# Mutations in a minibinder against an antitoxin SocA-like Panacea domain protein

The target was an antitoxin SocA-like Panacea domain-containing protein from unclassified Betaproteobacteria.

Target sequence: MPSHFEFEPEKALAVAAYLADRTGETMYTILKMIYVVDRLHLERYGRPVTGDDFIAMEQGACPSKIYDSMKALRGEHKKNWLPESERFLKVDPETFDVDVFDMPSLDVLSESDIECLDAVISALKRKGRWHIRRLAHDSAWKATDRNKPMDLITIAESLNDGAMVAKHLQERFQ

Starting binder sequence: MKEKLEKLKKLKEFIEFLWRILRFLGNYLEKYHPLGPDFPPKGKKGKVAQFLYDFLLEMDEIIDDMEEEVDKLIKEVKEKIK

The predicted pose of the binder on its target:
């Protein structure tokens, strides 16, 4: 069952910048953090933050539009879905570090968005990037063929109280 | 009940120590085998790196499960003290 949440480009830019500024991580860790953030916000509040589609890549769940945008920022010929992101972010083509040289407006991020971002940043700092990567190899990832889109209902079913969240989403998007 | 809570808090401190060890090992592995598009490296080095990666992920899961159970028990004991 396909996702019906729309991609939120301004939120995605703000999320990427927020995570990069506070962690100094590479694009690959940040991409996994974005999956965990969207999943956590879905668990707690019934909607994602960025609204990206997630692909079950070998290295874990990956937000597809944000990944293409990071590759574009790295110098690849890909669509950049993040509005005016070159004004704020740079991805080092050799190290894959995401450098924030100016912060975009964070006004688009709600209190709940920031709550989930901070929780995932805290998990990264306390448990390490390998923990984040393990979270991105969840049951929804395992249930999805490699390099195929992960189903939103399957992701919801992997959550605490996931049956209730999944039923709510099915009713919302029938 | 208070004595049980103190034992659980000590176990939580040990879990924090385990997280520090796991972070150190993960950072060490990434220093020599970065988690980029070329991971794992080809050949014998790749097999060793993949083994260490799988080991770290397995340990992460065990520690995480253990902490979840300890956190649940701490919550239950605190509720009984109220």
């Amino acid at each position: 069952m396909p996702s019906h949440f729309e991609f939120e480009p301004e939120k995605a830019l703000a999320v990427a910048a927020y995570l990069a500024d506070r962690t100094g991580e590479t694009m690959y860790t940040i991409l996994k953090m974005i999956y965990v953030v969207d999943r956590l916000h879905l668990e707690r509040y019934g909607r994602p933050v960025t609204g990206d589609d997630f692909i079950a890549m070998e290295q874990g769940a990956c937000p597809s539009k944000i990944y293409d945008s990071m590759k574009a920022l790295r110098g690849e010929h890909k669509k950049n879905w993040l509005p005016e992101s070159e004004r704020f972010l740079k991805v080092d083509p050799e190290t894959f570090d995401v450098d924030v040289f100016d912060m975009p407006s964070l006004d688009v991020l709600s209190e709940s968005d920031i709550e989930c971002l901070d929780a995932v940043i805290s998990a990264l700092k306390r448990k390490g990037r390998w923990h984040i990567r393990r979270l991105a190899h969840d049951s929804a990832w395992k249930a999805t063929d490699r390099n195929k889109p992960m189903d939103l209902i399957t992701i919801a079913e992997s959550l605490n109280d996931g049956a209730m969240v999944a039923k709510h989403l099915q009713e919302r998007f029938q | 009940m208070k004595e049980k809570l103190e034992k659980l808090k000590k176990l939580k401190e040990f879990i924090e120590f385990l997280w520090r060890i796991l972070r150190f090992l993960g950072n060490y592995l990434e220093k020599y085998h970065p988690l980029g598009p070329d991971f794992p490296p080809k050949g014998k080095k790749g097999k060793v790196a993949q083994f260490l990666y799988d080991f770290l992920l397995e340990m992460d899961e065990i520690i995480d499960d253990m902490e979840e159970e300890v956190d649940k028990l701490i919550k239950e004991v605190k509720e009984k003290i109220k």

All structures and binding effects here were predicted by a model, and experiments might show otherwise.

## Round 1: E67Q

E67, in the binder's second helix, formed salt bridges with target R126 and K127. With glutamine in its place, the binder was predicted to bind less strongly, and the starting design remained the running best.

Q67 only grazed those basic residues, and binder E16 no longer lay against target R126. Losing the negative charge may have contributed, although the surrounding shifts left the cause uncertain.

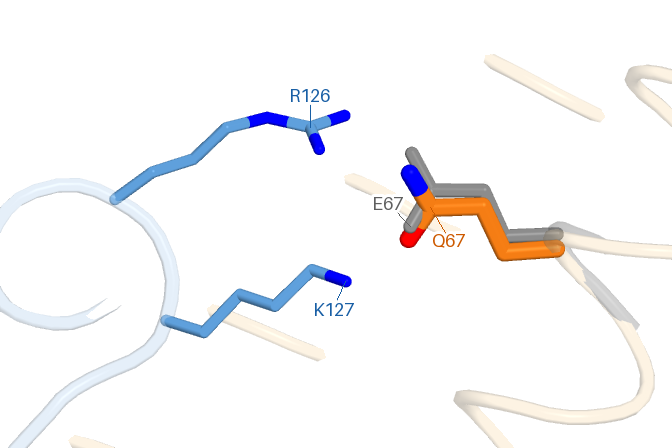
E67Q beside target R126 and K127, with the old side chain in gray, the new one in orange and the target's residues in blue. These views use one predicted model apiece and draw its polar contacts as dashes; the discussion ignores those that don't recur across predictions.

## Round 2: K12Y

K12, in the binder's first helix, held its positive charge close to that of target R126. Tyrosine was tried there, and modelled binding held about steady, so the mutation was not kept.

Y12 formed a hydrogen bond to target R126. Trading repulsion for a polar contact looked favorable, but a flexible lysine screened by water may have cost little to begin with.

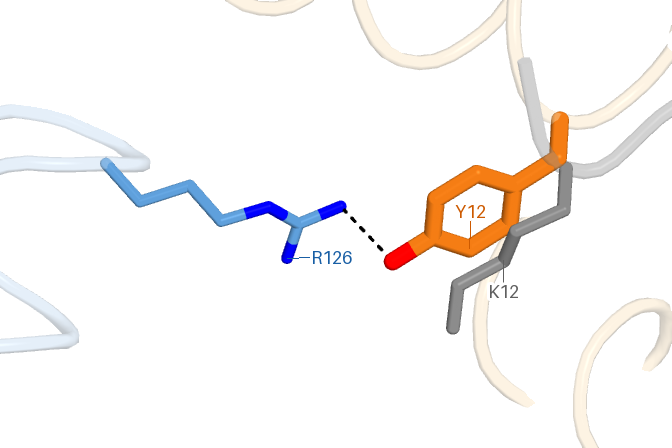
K12Y beside target R126.

## Round 3: E67L

Leucine replaced binder E67, the salt-bridge partner of target R126 and K127. Computed binding was essentially unaltered, and glutamate stayed.

L67 made only glancing contact with target K127. Elsewhere, binder E30 gained bonds to target W130 and R133, and the backbone of binder G36 bonded to target Q59, which may have compensated. Because leucine removed the charge just as glutamine had, charge loss alone could not explain round 1.

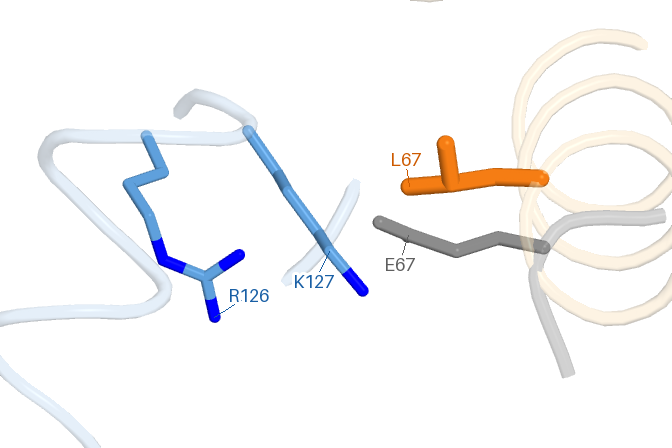
E67L with target R126 and K127.

## Round 4: L35I

L35, in the loop between the binder's helices, rested against target W130 and R133. After its mutation to isoleucine, the modelled interface was more stable, and L35I entered the running best.

I35 kept the contact with target R133 but left W130. Binder E30 gained a hydrogen bond to target W130 and a salt bridge to R133, while the binder backbone gained a bond from G36 to target Q59 and lost one from G26 to target W130. Branching nearer the backbone may have seated the loop better. The same new bonds had appeared without benefit in round 3, so they were probably not the whole explanation.

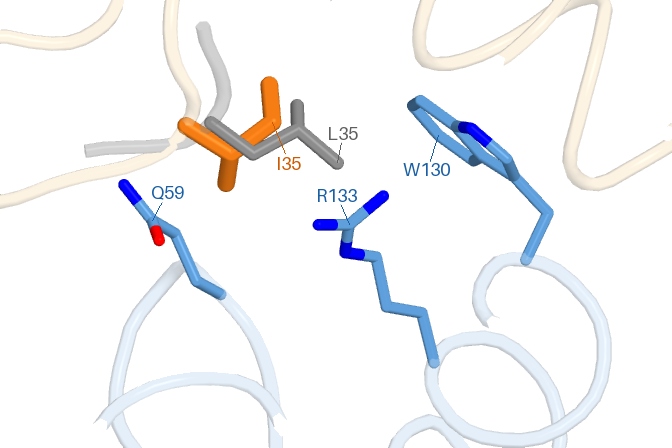
L35I among target Q59, W130 and R133.

## Round 5: E16Q

This round put glutamine at E16, a residue of the binder's first helix that lay against target R126 and formed a salt bridge with it. The prediction was reduced binding, and the mutation was dropped.

Q16 offered target R126 only a hydrogen bond, and binder E30 lost its bond to target W130. A neutral amide was probably a poorer partner for this arginine than a carboxylate.

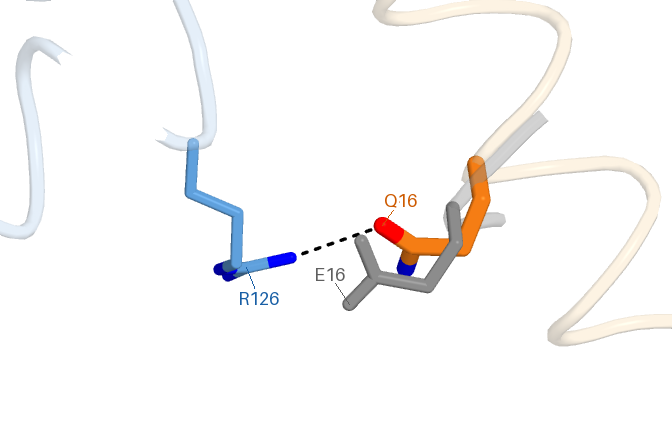
E16Q beside target R126.

## Round 6: K12Y

In the design carrying L35I, binder K12 had no lasting contact with the target. With tyrosine there, the binder was expected to bind about as strongly, and the running best did not change.

Y12 again hydrogen-bonded to target R126, and binder R23 settled against the same arginine. The new bond may simply have replaced one to water, leaving little net gain.

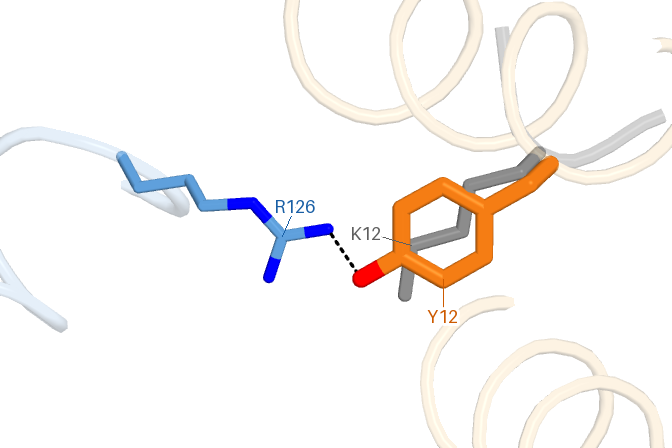
K12Y and target R126.

## Round 7: D60N

D60, in the binder's second helix, sat against target H131 and R134, with a hydrogen bond to the histidine and a salt bridge to the arginine. Asparagine was tried, and predicted binding dropped sharply. The mutation was discarded.

N60 contacted target W130, H131 and R134 and hydrogen-bonded to the H131 backbone, but the salt bridge was gone. An amide in this close-fitting site may have paid the price of shedding water without a charge pair to repay it.

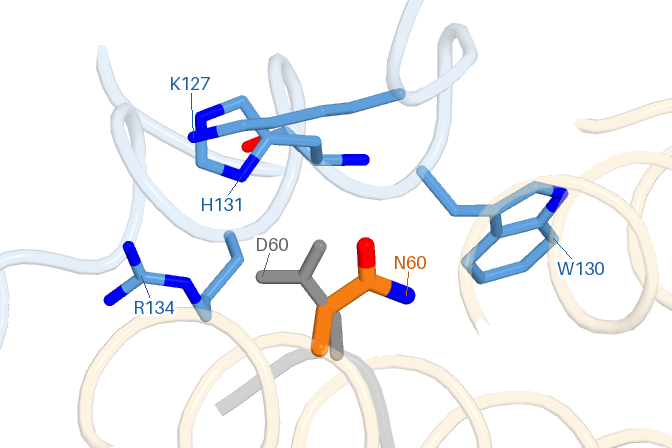
D60N among target K127, W130, H131 and R134.

## Round 8: G36P

Proline replaced G36, the binder loop residue whose backbone hydrogen-bonded to target Q59. The calculation gave weaker binding, so glycine was retained.

P36 merely brushed target F96. The bond to Q59 disappeared, as did the contact between binder I35 and target R133. Proline lacks a backbone NH and permits far fewer conformations than glycine, and either property could have unsettled the loop.

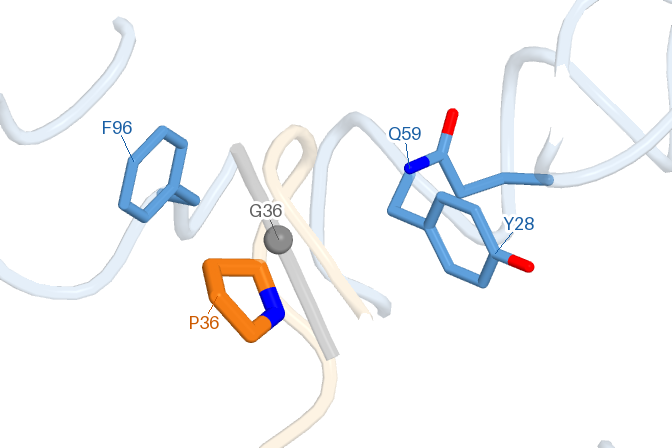
G36P with target Y28, Q59 and F96.

## Round 9: W19Y

W19, in the binder's first helix, leaned on target K127. With tyrosine substituted, the interface was predicted to be more stable, and W19Y joined L35I in the running best.

Y19 leaned on the same lysine, while binder R23 lost its contact with it. The smaller ring may have fitted the lysine's aliphatic stem more comfortably, but no new contact accounted for the gain.

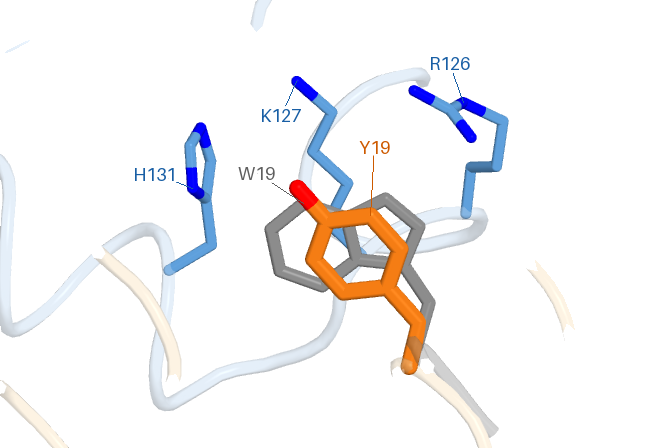
W19Y with target R126, K127 and H131.

## Round 10: L57E

This round placed glutamate at L57, a residue of the binder's second helix that nestled among target W130, R133, R134 and H137. The model called for reduced binding, and leucine stayed.

E57 formed a salt bridge with target R133 and a hydrogen bond with H137, but lost contact with W130. Binder E30 meanwhile lost its own salt bridge to R133. The mutation thus seemed to relocate an existing charge pair while sacrificing nonpolar contact with the target's tryptophan.

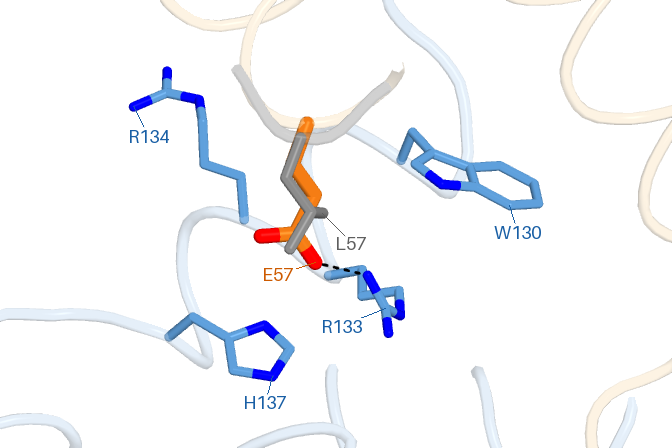
L57E among target W130, R133, R134 and H137.

## Round 11: G36P

In the running best, binder G36 now only skimmed target Y28. With proline at this position, the binder was predicted to bind less strongly, and the mutation was again set aside.

P36 made fuller contact with target Y28, but binder Y53 and L57 both lost touch with target H137. There had been no bond from G36 to target Q59 to break this time, which pointed to restricted loop geometry as the likelier common cause.

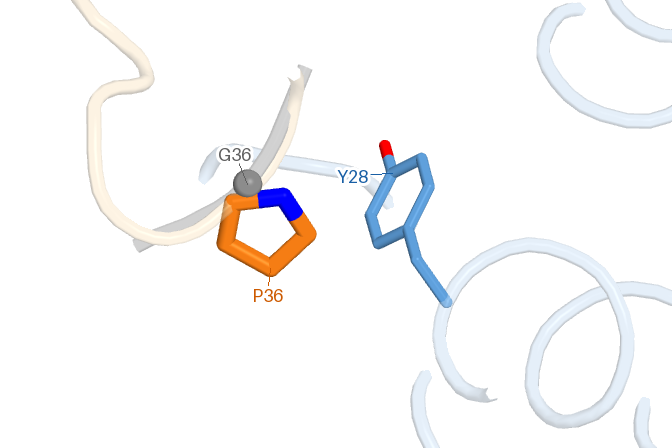
G36P beside target Y28.

## Round 12: K12Y

Binder K12 still lacked a stable partner on the target. Tyrosine was tried in the W19Y+L35I design, and binding held roughly steady according to the model. Lysine was retained.

The hydrogen bond from Y12 to target R126 returned, and binder Y53 gained one to target H137. Similar results in three backgrounds suggested that a bond from position 12 added little.

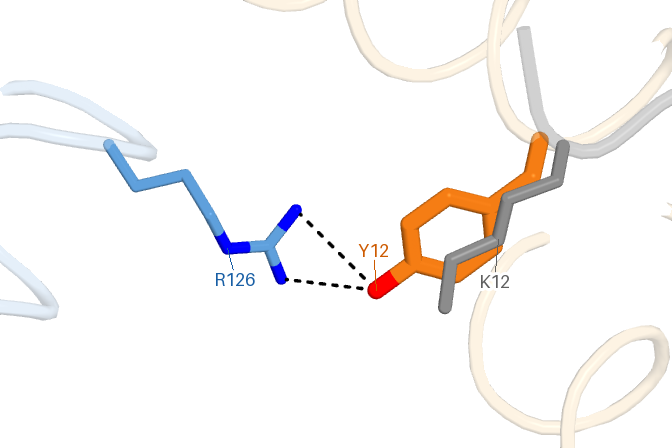
K12Y next to target R126.

## Round 13: Y53S

Serine replaced Y53 in the binder's second helix, where the ring touched target Q59, W130, R133 and H137 and the residue hydrogen-bonded to Q59. Computed binding was about the same, and the running best kept its tyrosine.

S53 engaged only target W130, through close contact and hydrogen bonds that included one from its backbone. These bonds, along with renewed contacts from binder R23 to target R126 and K127, may have offset the loss of the ring.

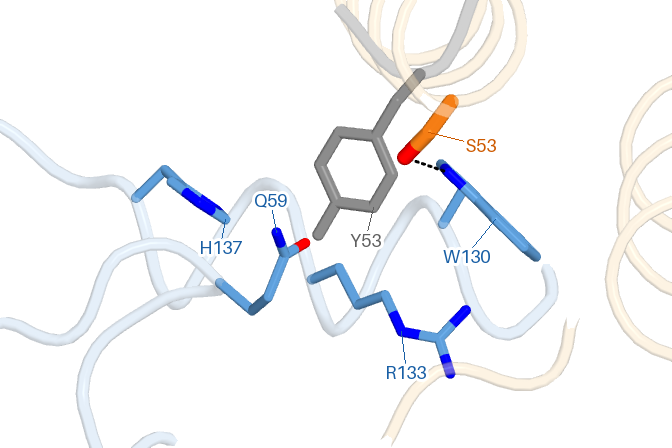
Y53S among target Q59, W130, R133 and H137.

## Round 14: N27L

N27, in the binder's first helix, hydrogen-bonded to target R129. After mutation to leucine, the modelled interface was about as stable as before, and the change was not carried forward.

L27 scarcely reached the arginine, and binder R23 lost contact with target G128. The asparagine's hydrogen bond apparently contributed little, perhaps because water could replace it.

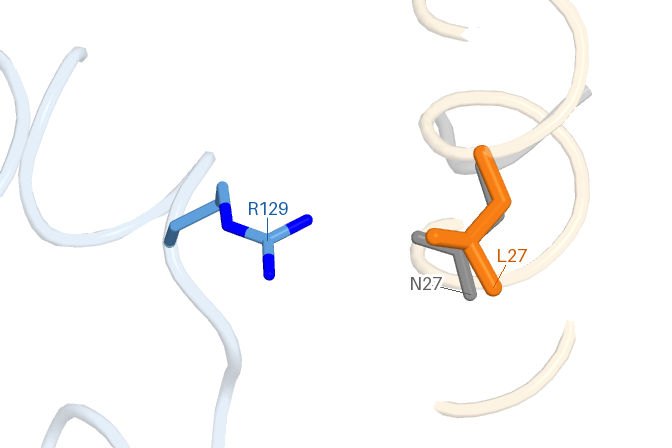
N27L beside target R129.

## Round 15: D60A

This round put alanine at binder D60, which still lay against target H131 and R134 with its hydrogen bond and salt bridge. The prediction was enhanced binding, and the running best became W19Y+L35I+D60A.

A60 simply rested against target R134. Binder D64 took up a hydrogen bond to target H131 while giving up its salt bridge to K127. Binder E61 paired with target K142, and binder R23 bonded to the backbone of target K125.

Alanine and asparagine both removed the charge, yet their outcomes were opposite, albeit in backgrounds that differed at position 19. A methyl group plausibly spared the cost of burying a polar group and left room for neighbors to rearrange, whereas asparagine kept the bulk and polarity without the salt bridge.

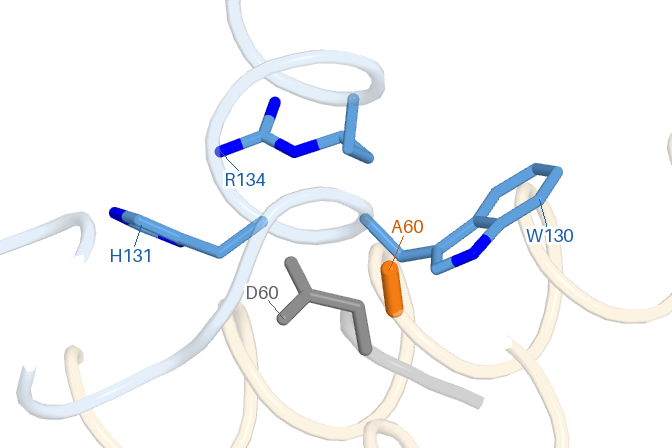
D60A with target W130, H131 and R134.

## Round 16: H33P

H33, in the binder's loop, made no persistent contact with the target. With proline there, the binder was expected to bind less strongly, so histidine stayed.

P33 had no regular partner either, but binder L29 and E30 lost their interactions with target W130, and binder R23 lost its bond to the backbone of target K125. Proline probably acted indirectly, by altering the loop and the adjoining end of the first helix.

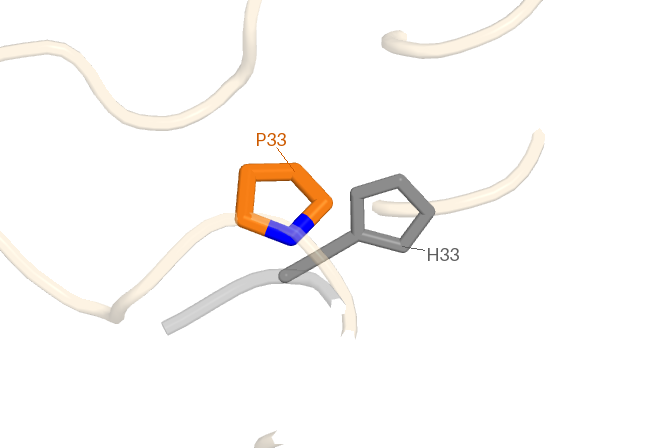
H33P, with no target residue near enough to be drawn.

## Round 17: L57E

In the design carrying D60A, binder L57 touched target W130, R133 and H137. Glutamate was tried in its place, and modelled binding fell steeply, leaving the running best unchanged.

E57 lay against target R134 and H137 and hydrogen-bonded to the histidine, but lost W130 and R133 and formed no salt bridge. An unpaired carboxylate in a site suited to leucine could explain why the penalty was larger than in round 10.

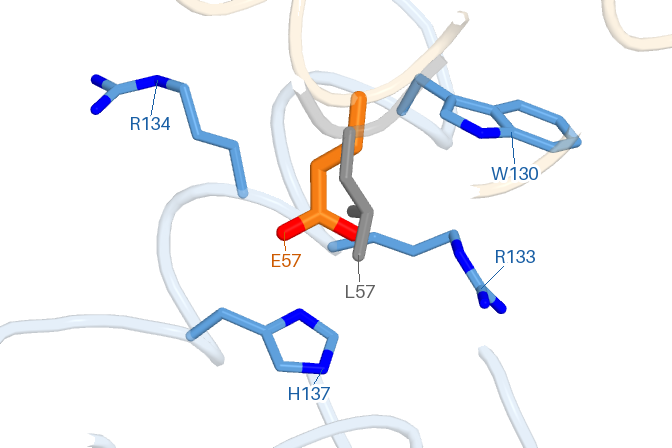
L57E with target W130, R133, R134 and H137.

## The final design: W19Y+L35I+D60A

The best design overall carried W19Y+L35I+D60A. It was predicted to bind far better than the starting design, and its interface was modelled with confidence.

Final binder sequence: MKEKLEKLKKLKEFIEFLYRILRFLGNYLEKYHPIGPDFPPKGKKGKVAQFLYDFLLEMAEIIDDMEEEVDKLIKEVKEKIK

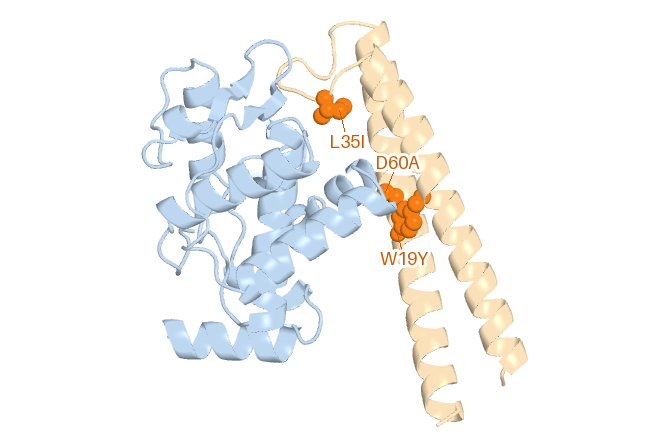
The whole final complex, with the target in pale blue, the binder in pale orange and the side chains of W19Y+L35I+D60A as orange spheres.

## What the predictions favored

The predictions favored a binder that surrounded target W130 with nonpolar surface and met the nearby basic residues with acids. Binder L22, L29, Y53, L56 and L57 gathered around the tryptophan, while E30 paired with target R129 and R133, E61 with K142, D64 with R134 and E67 with K127. Binder R23 bonded to the target backbone, and binder P37 rested on target Y28 and F96. Many of these positions were never mutated, so their roles were inferred from the structures alone.

Among the binder positions tested, the model preferred tyrosine to tryptophan at 19, isoleucine to leucine at 35, and a small nonpolar alanine at 60. It also favored keeping glutamate at 16, glycine at 36 and leucine at 57. Positions 12, 27 and 53 tolerated the substitutions tried, and 67 tolerated leucine.

The predictions argued against proline at loop positions 33 and 36, against turning the acids at 16, 60 or 67 into amides, and against glutamate at 57, despite the target arginines beside it.